Refining a nanobody against a Micromonosporaceae thioesterase domain-containing protein

The target, a thioesterase domain-containing protein from Micromonosporaceae: MTPRAGELLEISRTASVQFVRPIMFRVIRTLDWTTYDGWAWLEGYELDAAGDAIARRTVFVQPAGLRRLSPTSPPAHQRTRRRTGTA

The starting nanobody: EVQLVESGGGLVQAGGSLRLSCAASGFTFSDYAMGWYRQAPGKQRVVVASIFDLGAALYANSVKGRFTISRDNAKNTVYLQMNSLKPEDTAVYYCARLGGYGGPTDISWGQGTQVTVSS

The predicted pose of the binder on its target:
């Protein structure tokens, strides 16, 4: 139920209404912040279509609304397009 | 450095209203969720209300319908309108910068403002 480190997620409005457009997210950890029942703060990386990190973020989501995807590796067949930048 | 300065606390009778303000500086305000927490004596600090960078809000069940969080990105300020106050709302209220871009992994806190609701 709680996301694990390294898990790949799709985060959409079912997890939080602020995500009008879904994002791909690689979990670093769940933060131990006092919050509302059924909600969690996640630290992780937003990913692009090639599976490369484009931003490090802390996001607020309902774990029950997360879509859990295949763990650990980005899809090998996708062309890599990388944005270099500080987030 | 991140600074959060709360104001608007005070003594009020049950059924009354107060409006808290939190002036923020030292970060790109519009990139972060903001919140109000409160701490009664001898108790842990708990969430009261949160507002996302795009304006959606969440509330603790104990304050829904009575409190309204809002933000003004042009003024780098977050507000808490507190109506129908009860003695149980007595606490120190803390402004908080929560998650956004670049992390963070720690909550940044203001110094707090006392709210006392007398019966």
């Amino acid at each position: 139920m709680t996301p694990r480190a390294g898990e790949l997620l799709e985060i959409s409005r079912t997890a939080s209404v602020q995500f009008v457009r879904p994002i791909m997210f690689r979990v670093i950890r769940t933060l131990d912040w006092t919050t509302y029942d059924g909600w969690a703060w996640l630290e992780g990386y937003e990913l692009d279509a090639a599976g490369d990190a484009i931003a490090r973020r802390t996001v607020f989501v309902q774990p029950a609304g997360l879509r859990r995807l295949s763990p650990t590796s980005p899809p090998a067949h996708q062309r890599t397009r990388r944005r270099t930048g500080t987030a | 450095e991140v600074q959060l300065v709360e104001s608007g606390g005070g003594l009020v009778q049950a059924g009354g209203s107060l409006r808290l303000s939190c002036a923020a500086s030292g970060f790109t305000f519009s990139d972060y969720a903001m919140g109000w927490y409160r701490q009664a004596p001898g108790k842990q600090r708990v969430v009261v209300a949160s507002i996302f960078d795009l304006g959606a809000a969440l509330y603790a069940n104990s304050v829904k319908g009575r409190f309204t969080i809002s933000r003004d990105n042009a003024k780098n300020t977050v507000y808490l309108q507190m109506n129908s106050l009860k003695p149980e709302d007595t606490a120190v209220y803390y402004c908080a910068r929560l998650g956004g871009y670049g992390g963070p992994t720690d909550i940044s806190w203001g110094q707090g403002t006392q709210v006392t609701v007398s019966s």

The site spans target strands bearing Trp41, Arg56, Arg57, Thr58 and Phe60, and loops bearing Gln18, Trp33 and Tyr36. The nanobody's CDR2 loop meets Gln18, Tyr36 and Phe60, while CDR3 lies against both tryptophans and runs alongside residues 56 to 58. Numbering is sequential along each chain and follows no antibody scheme. All structures and binding outcomes here come from computation rather than experiment.

With the starting nanobody as the reference, G103T gives a large predicted loss. The backbone of Gly103 in CDR3 hydrogen-bonds to target Thr58, and the threonine variant cannot be placed reliably on the target. A branched side chain may not suit the loop as it sits in this design.

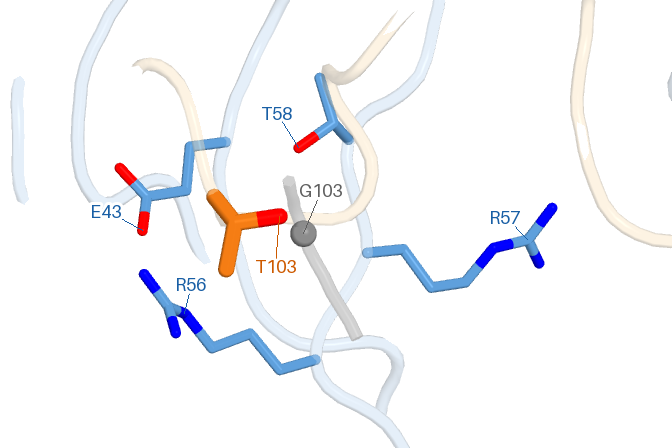
G103T overlaid on the reference pose near target Glu43, Arg56, Arg57 and Thr58, with the old residue gray, the new one orange and the target blue. These views use one predicted model apiece and draw its polar contacts as dashes; some don't hold up in repeat predictions, and the text doesn't count them.

L54N is much less likely to bind, by the model. Leu54 in CDR2 only grazes target Gln18, yet the polar asparagine leaves the binding geometry uncertain. So slight a contact does not explain the loss.

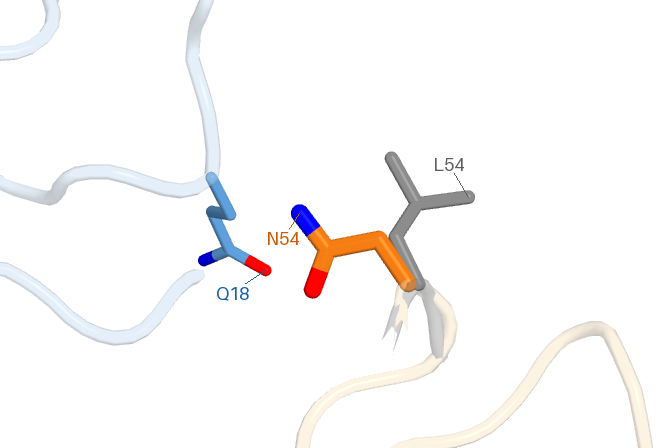
L54N overlaid on the reference pose beside target Gln18.

With L98P, predicted affinity is far lower. Leu98 in CDR3 rests against target Trp33 and Trp41, and no dependable complex emerges with proline. Proline probably covers less of these rings, and it also restricts the backbone.

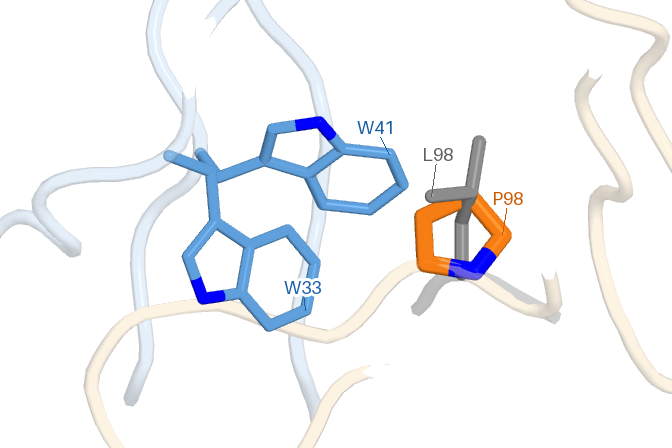
L98P superimposed on the reference, with target Trp33 and Trp41.

I107W is a much poorer predicted binder. Ile107 in CDR3 lies against target Trp33, whereas the variant has no clear placement. The bulky indole may not fit the space that isoleucine occupies.

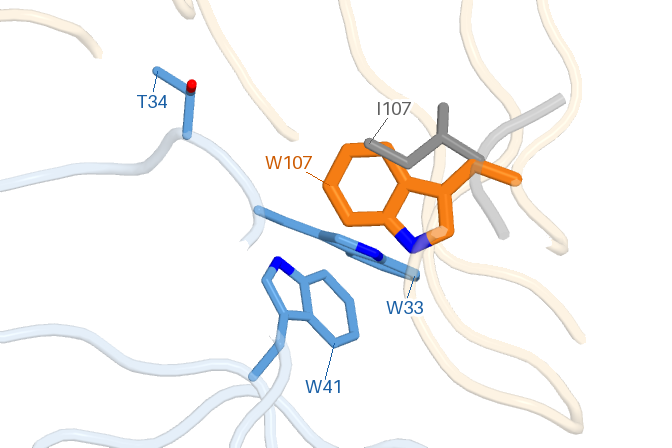
I107W overlaid on the reference pose near target Trp33, Thr34 and Trp41.

T105N ranks far worse. Thr105 in CDR3 hydrogen-bonds to target Trp33 through its backbone. Asparagine could in principle keep that bond, but the complex becomes uncertain, suggesting that the threonine side chain helps shape the loop.

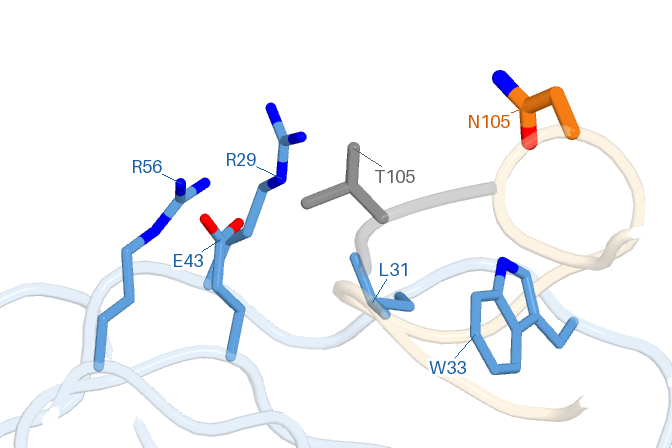
T105N superimposed on the reference near target Arg29, Trp33 and Glu43.

S50M leaves predicted affinity about the same. Ser50 in CDR2 touches target Tyr36 and hydrogen-bonds to it. Methionine keeps the touch and reaches target Trp41 and Phe60, but the hydrogen bonds disappear, as does the contact between nanobody Val47 and target Thr35. Added nonpolar contact seems to offset these losses, and the reference keeps serine.

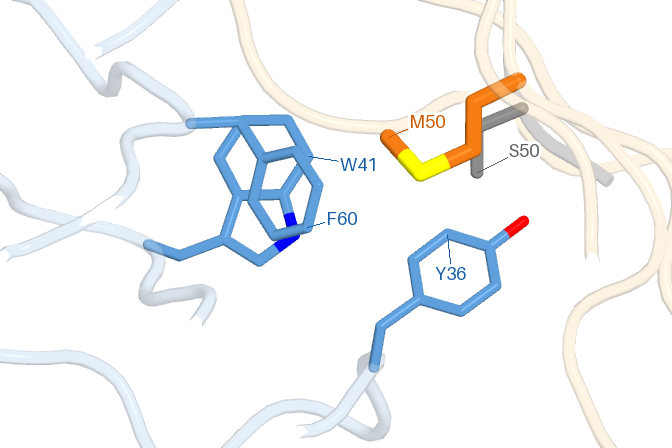
S50M among target Tyr36, Trp41 and Phe60.

T105E brings a large predicted loss. The reference's backbone bond to target Trp33 gives way to an unresolved binding mode. Since neutral asparagine also fares badly, losing threonine's compact, branched shape is a likelier cause than charge alone.

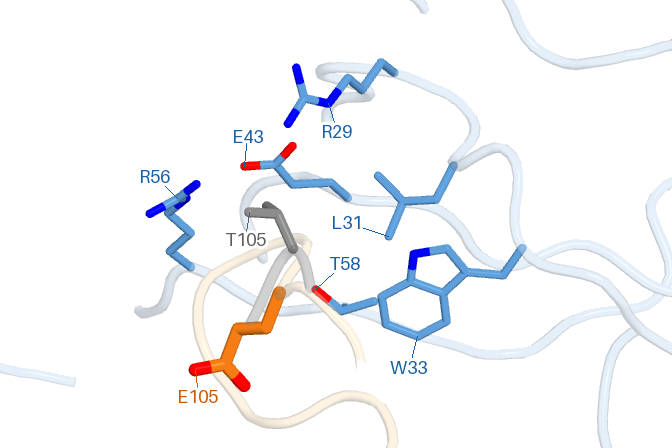
T105E overlaid on the reference pose near target Arg29, Trp33, Glu43 and Arg56.

I107V makes binding far less likely, by the model. Valine is just one carbon smaller than the isoleucine that meets target Trp33, yet the variant finds no convincing position. With both a larger and a smaller residue disfavored, the fit here appears to be close.

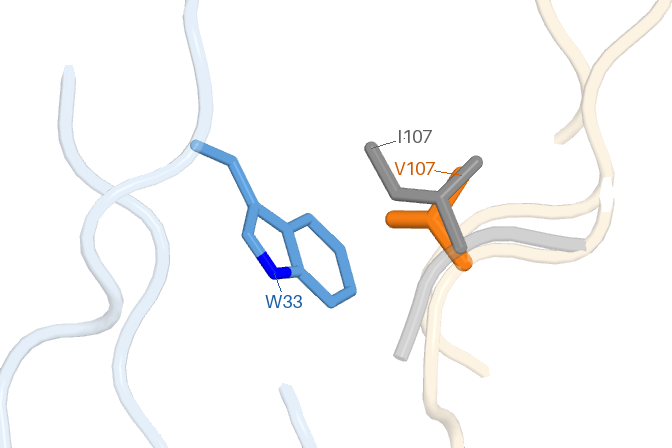
I107V superimposed on the reference beside target Trp33.

F52L gives a large predicted gain and becomes the reference. Leucine at this CDR2 position touches target Gln18 and Phe60, just as phenylalanine does. The difference lies in its neighbors: nanobody Leu54 now settles against Gln18, and the backbones of Leu54 and Gly55 hydrogen-bond to it. The smaller nonpolar side chain plausibly lets the loop approach the glutamine's amide.

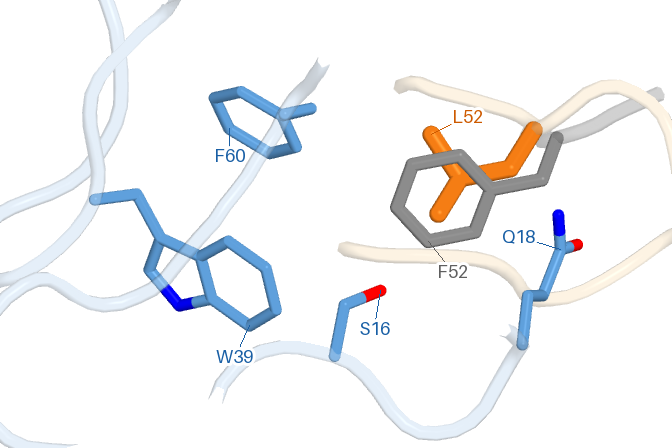
F52L with target Ser16, Gln18, Trp39 and Phe60.

Against this new reference, L54Q ranks far worse. Leu54 now offers target Gln18 both close contact and a backbone hydrogen bond, and glutamine in its place yields no trustworthy complex. As with asparagine, a polar amide seems a poor substitute for leucine's nonpolar surface.

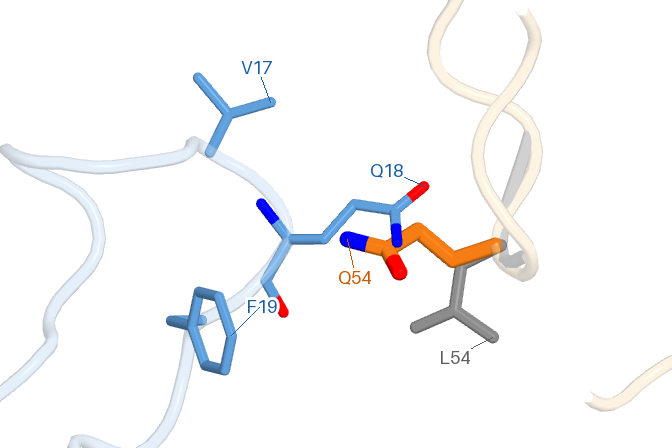
L54Q overlaid on the reference pose near target Val17, Gln18 and Phe19.

G103T, now added to F52L, has far higher predicted affinity and is carried into the reference. In this background Gly103 merely brushes target Arg56, whereas threonine lies against Glu43, Arg56 and Arg57. Nanobody Gly102 shifts its backbone bonding from target Arg56 to Thr58, Pro104 gains contact with target Trp33, and Tyr101 leaves target Ala55.

The same replacement is strongly disfavored in the starting design, so its effect depends on position 52, in another loop. Perhaps F52L seats the nanobody differently, so that residue 103, no longer bonded to Thr58, has room for a side chain.

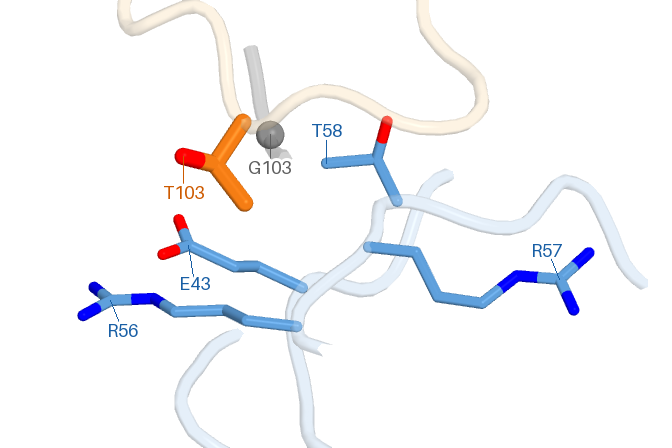
G103T in the F52L background, with target Glu43, Arg56, Arg57 and Thr58.

G100L is a far poorer predicted binder than the F52L+G103T reference. Gly100 in CDR3 pairs backbone to backbone with target Thr58, and the leucine variant cannot be positioned with confidence. Such a close approach may depend on glycine's small size or conformational freedom.

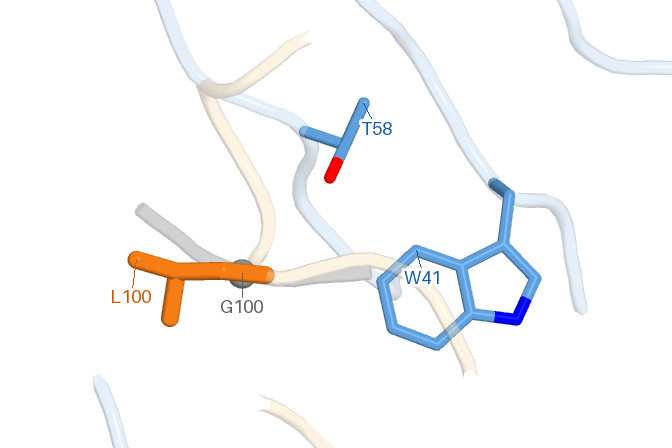
G100L superimposed on the reference near target Trp41 and Thr58.

For T103D, predicted affinity is much lower. Thr103 sits against target Glu43, Arg56 and Arg57, but aspartate leaves the arrangement in doubt. Although the arginines might seem to invite an acid, repulsion from Glu43 or loss of threonine's methyl group could outweigh that attraction.

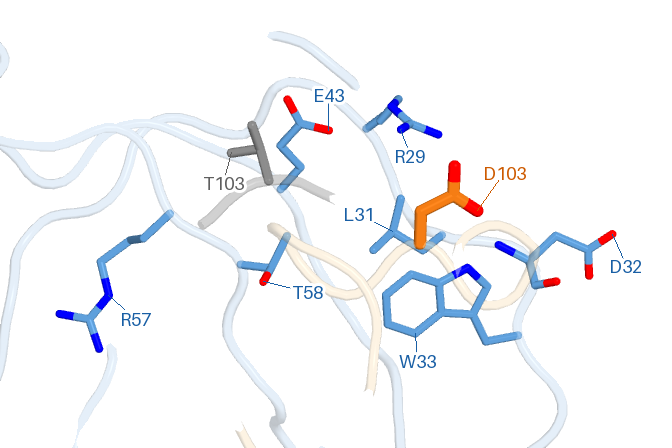
T103D overlaid on the reference pose near target Arg29, Trp33, Glu43 and Arg57.

L54F produces a large predicted loss. Leucine's contact and backbone bond with target Gln18 give way to an ill-defined complex. Phenylalanine is also nonpolar, so this result and the two amide replacements together suggest a need for leucine's particular shape.

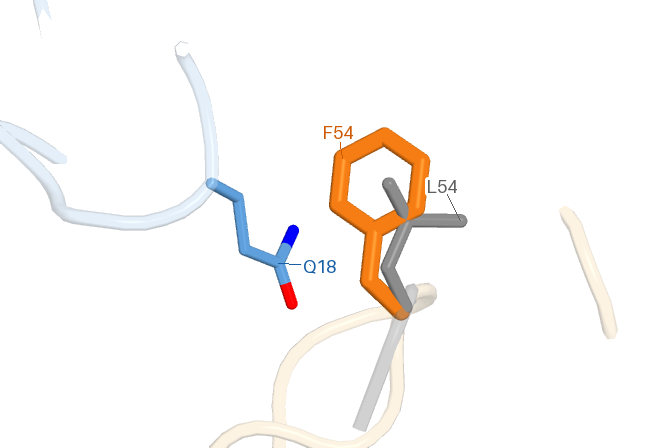
L54F superimposed on the reference beside target Gln18.

L52S is far less likely to bind, by the model. Leu52 spans target Gln18 and Phe60, while the serine variant has no reliable placement. Shrinking this residue evidently helps only up to a point, and serine is probably too short and polar to cover Phe60.

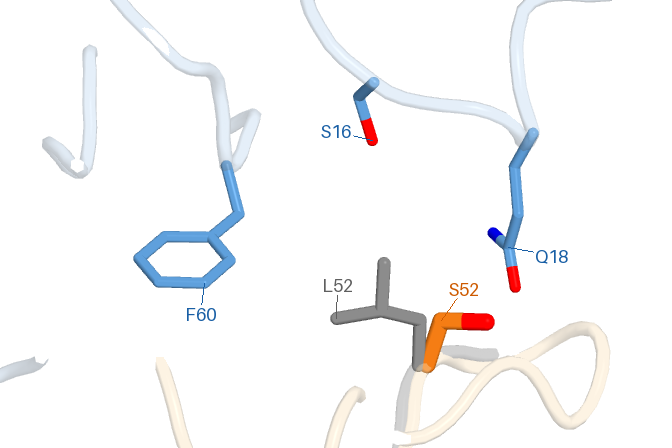
L52S overlaid on the reference pose near target Ser16, Gln18 and Phe60.

A56V ranks about level with the reference and is not adopted. Ala56 in CDR2 touches target Gln18 and bonds to it through the backbone. Valine touches both Val17 and Gln18 of the target, but the backbone bonds from nanobody positions 55 and 56 are lost. The exchange appears roughly even.

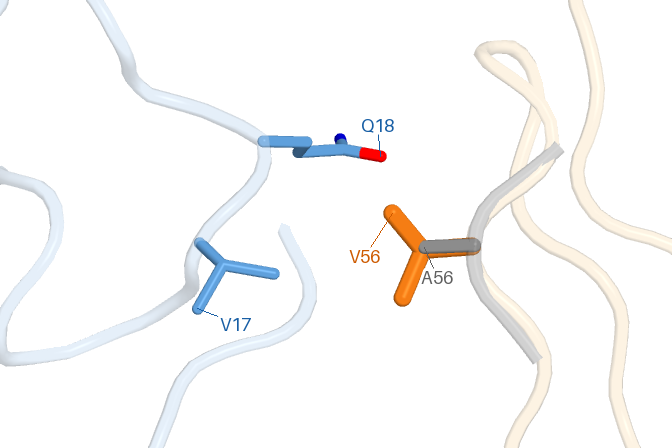
A56V beside target Val17 and Gln18.

L98M lowers predicted affinity greatly. Methionine still meets target Trp33 and Trp41, but nanobody Gly102 returns from target Thr58 to Arg56, and Tyr101 regains target Ala55. Framework Tyr37 also loses its close fit against target Thr34. The flexible, unbranched side chain may fail to hold CDR3 in its favored alignment.

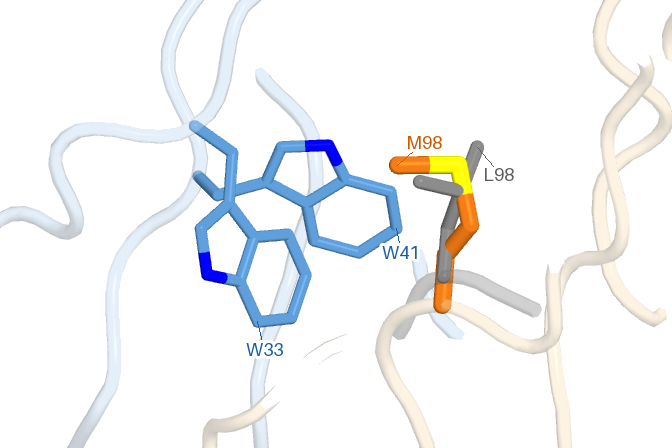
L98M with target Trp33 and Trp41.

L98W ranks worse, though by less than L98M. Tryptophan keeps target Trp41 and reaches Tyr36 and Phe60, but gives up Trp33, and nanobody Tyr101 loses its hydrogen bond to target Arg57. The new aromatic contacts apparently do not repay these losses.

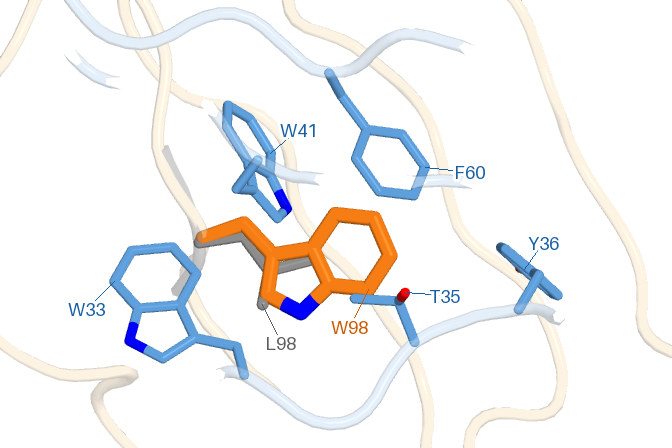
L98W among target Trp33, Tyr36, Trp41 and Phe60.

The best design overall is F52L+G103T, which ranks far better than the start and has a confidently predicted interface.

Its sequence: EVQLVESGGGLVQAGGSLRLSCAASGFTFSDYAMGWYRQAPGKQRVVVASILDLGAALYANSVKGRFTISRDNAKNTVYLQMNSLKPEDTAVYYCARLGGYGTPTDISWGQGTQVTVSS

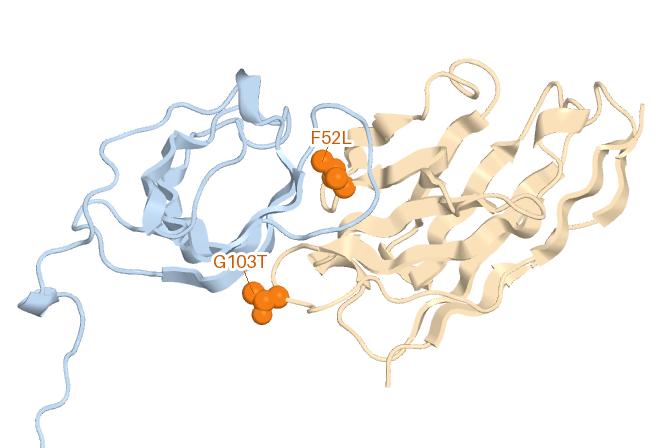
The final complex, with the target pale blue, the nanobody pale orange and the side chains changed by F52L+G103T as orange spheres.

Against this target, the predictions favor medium-sized, branched nonpolar side chains on the aromatic surface: nanobody Leu98 against target Trp33 and Trp41, Ile107 against Trp33, and Leu52 against Phe60. Nanobody Ala33, Tyr37, Val47 and Leu58 also contribute contacts, although no variant tests them.

They also favor backbone hydrogen bonds from CDR2 to target Gln18, with leucines at nanobody positions 52 and 54, and from CDR3 Gly100 and Gly102 to target Thr58. Threonine is preferred at nanobody position 103 once Leu52 is present, while positions 50 and 56 tolerate methionine and valine, respectively, without gain.

The predictions argue against bulk at nanobody position 100, aspartate at 103, serine at 52, amides or phenylalanine at 54, and asparagine or glutamate at 105. At 98 and 107, even conservative replacements carry a large predicted cost.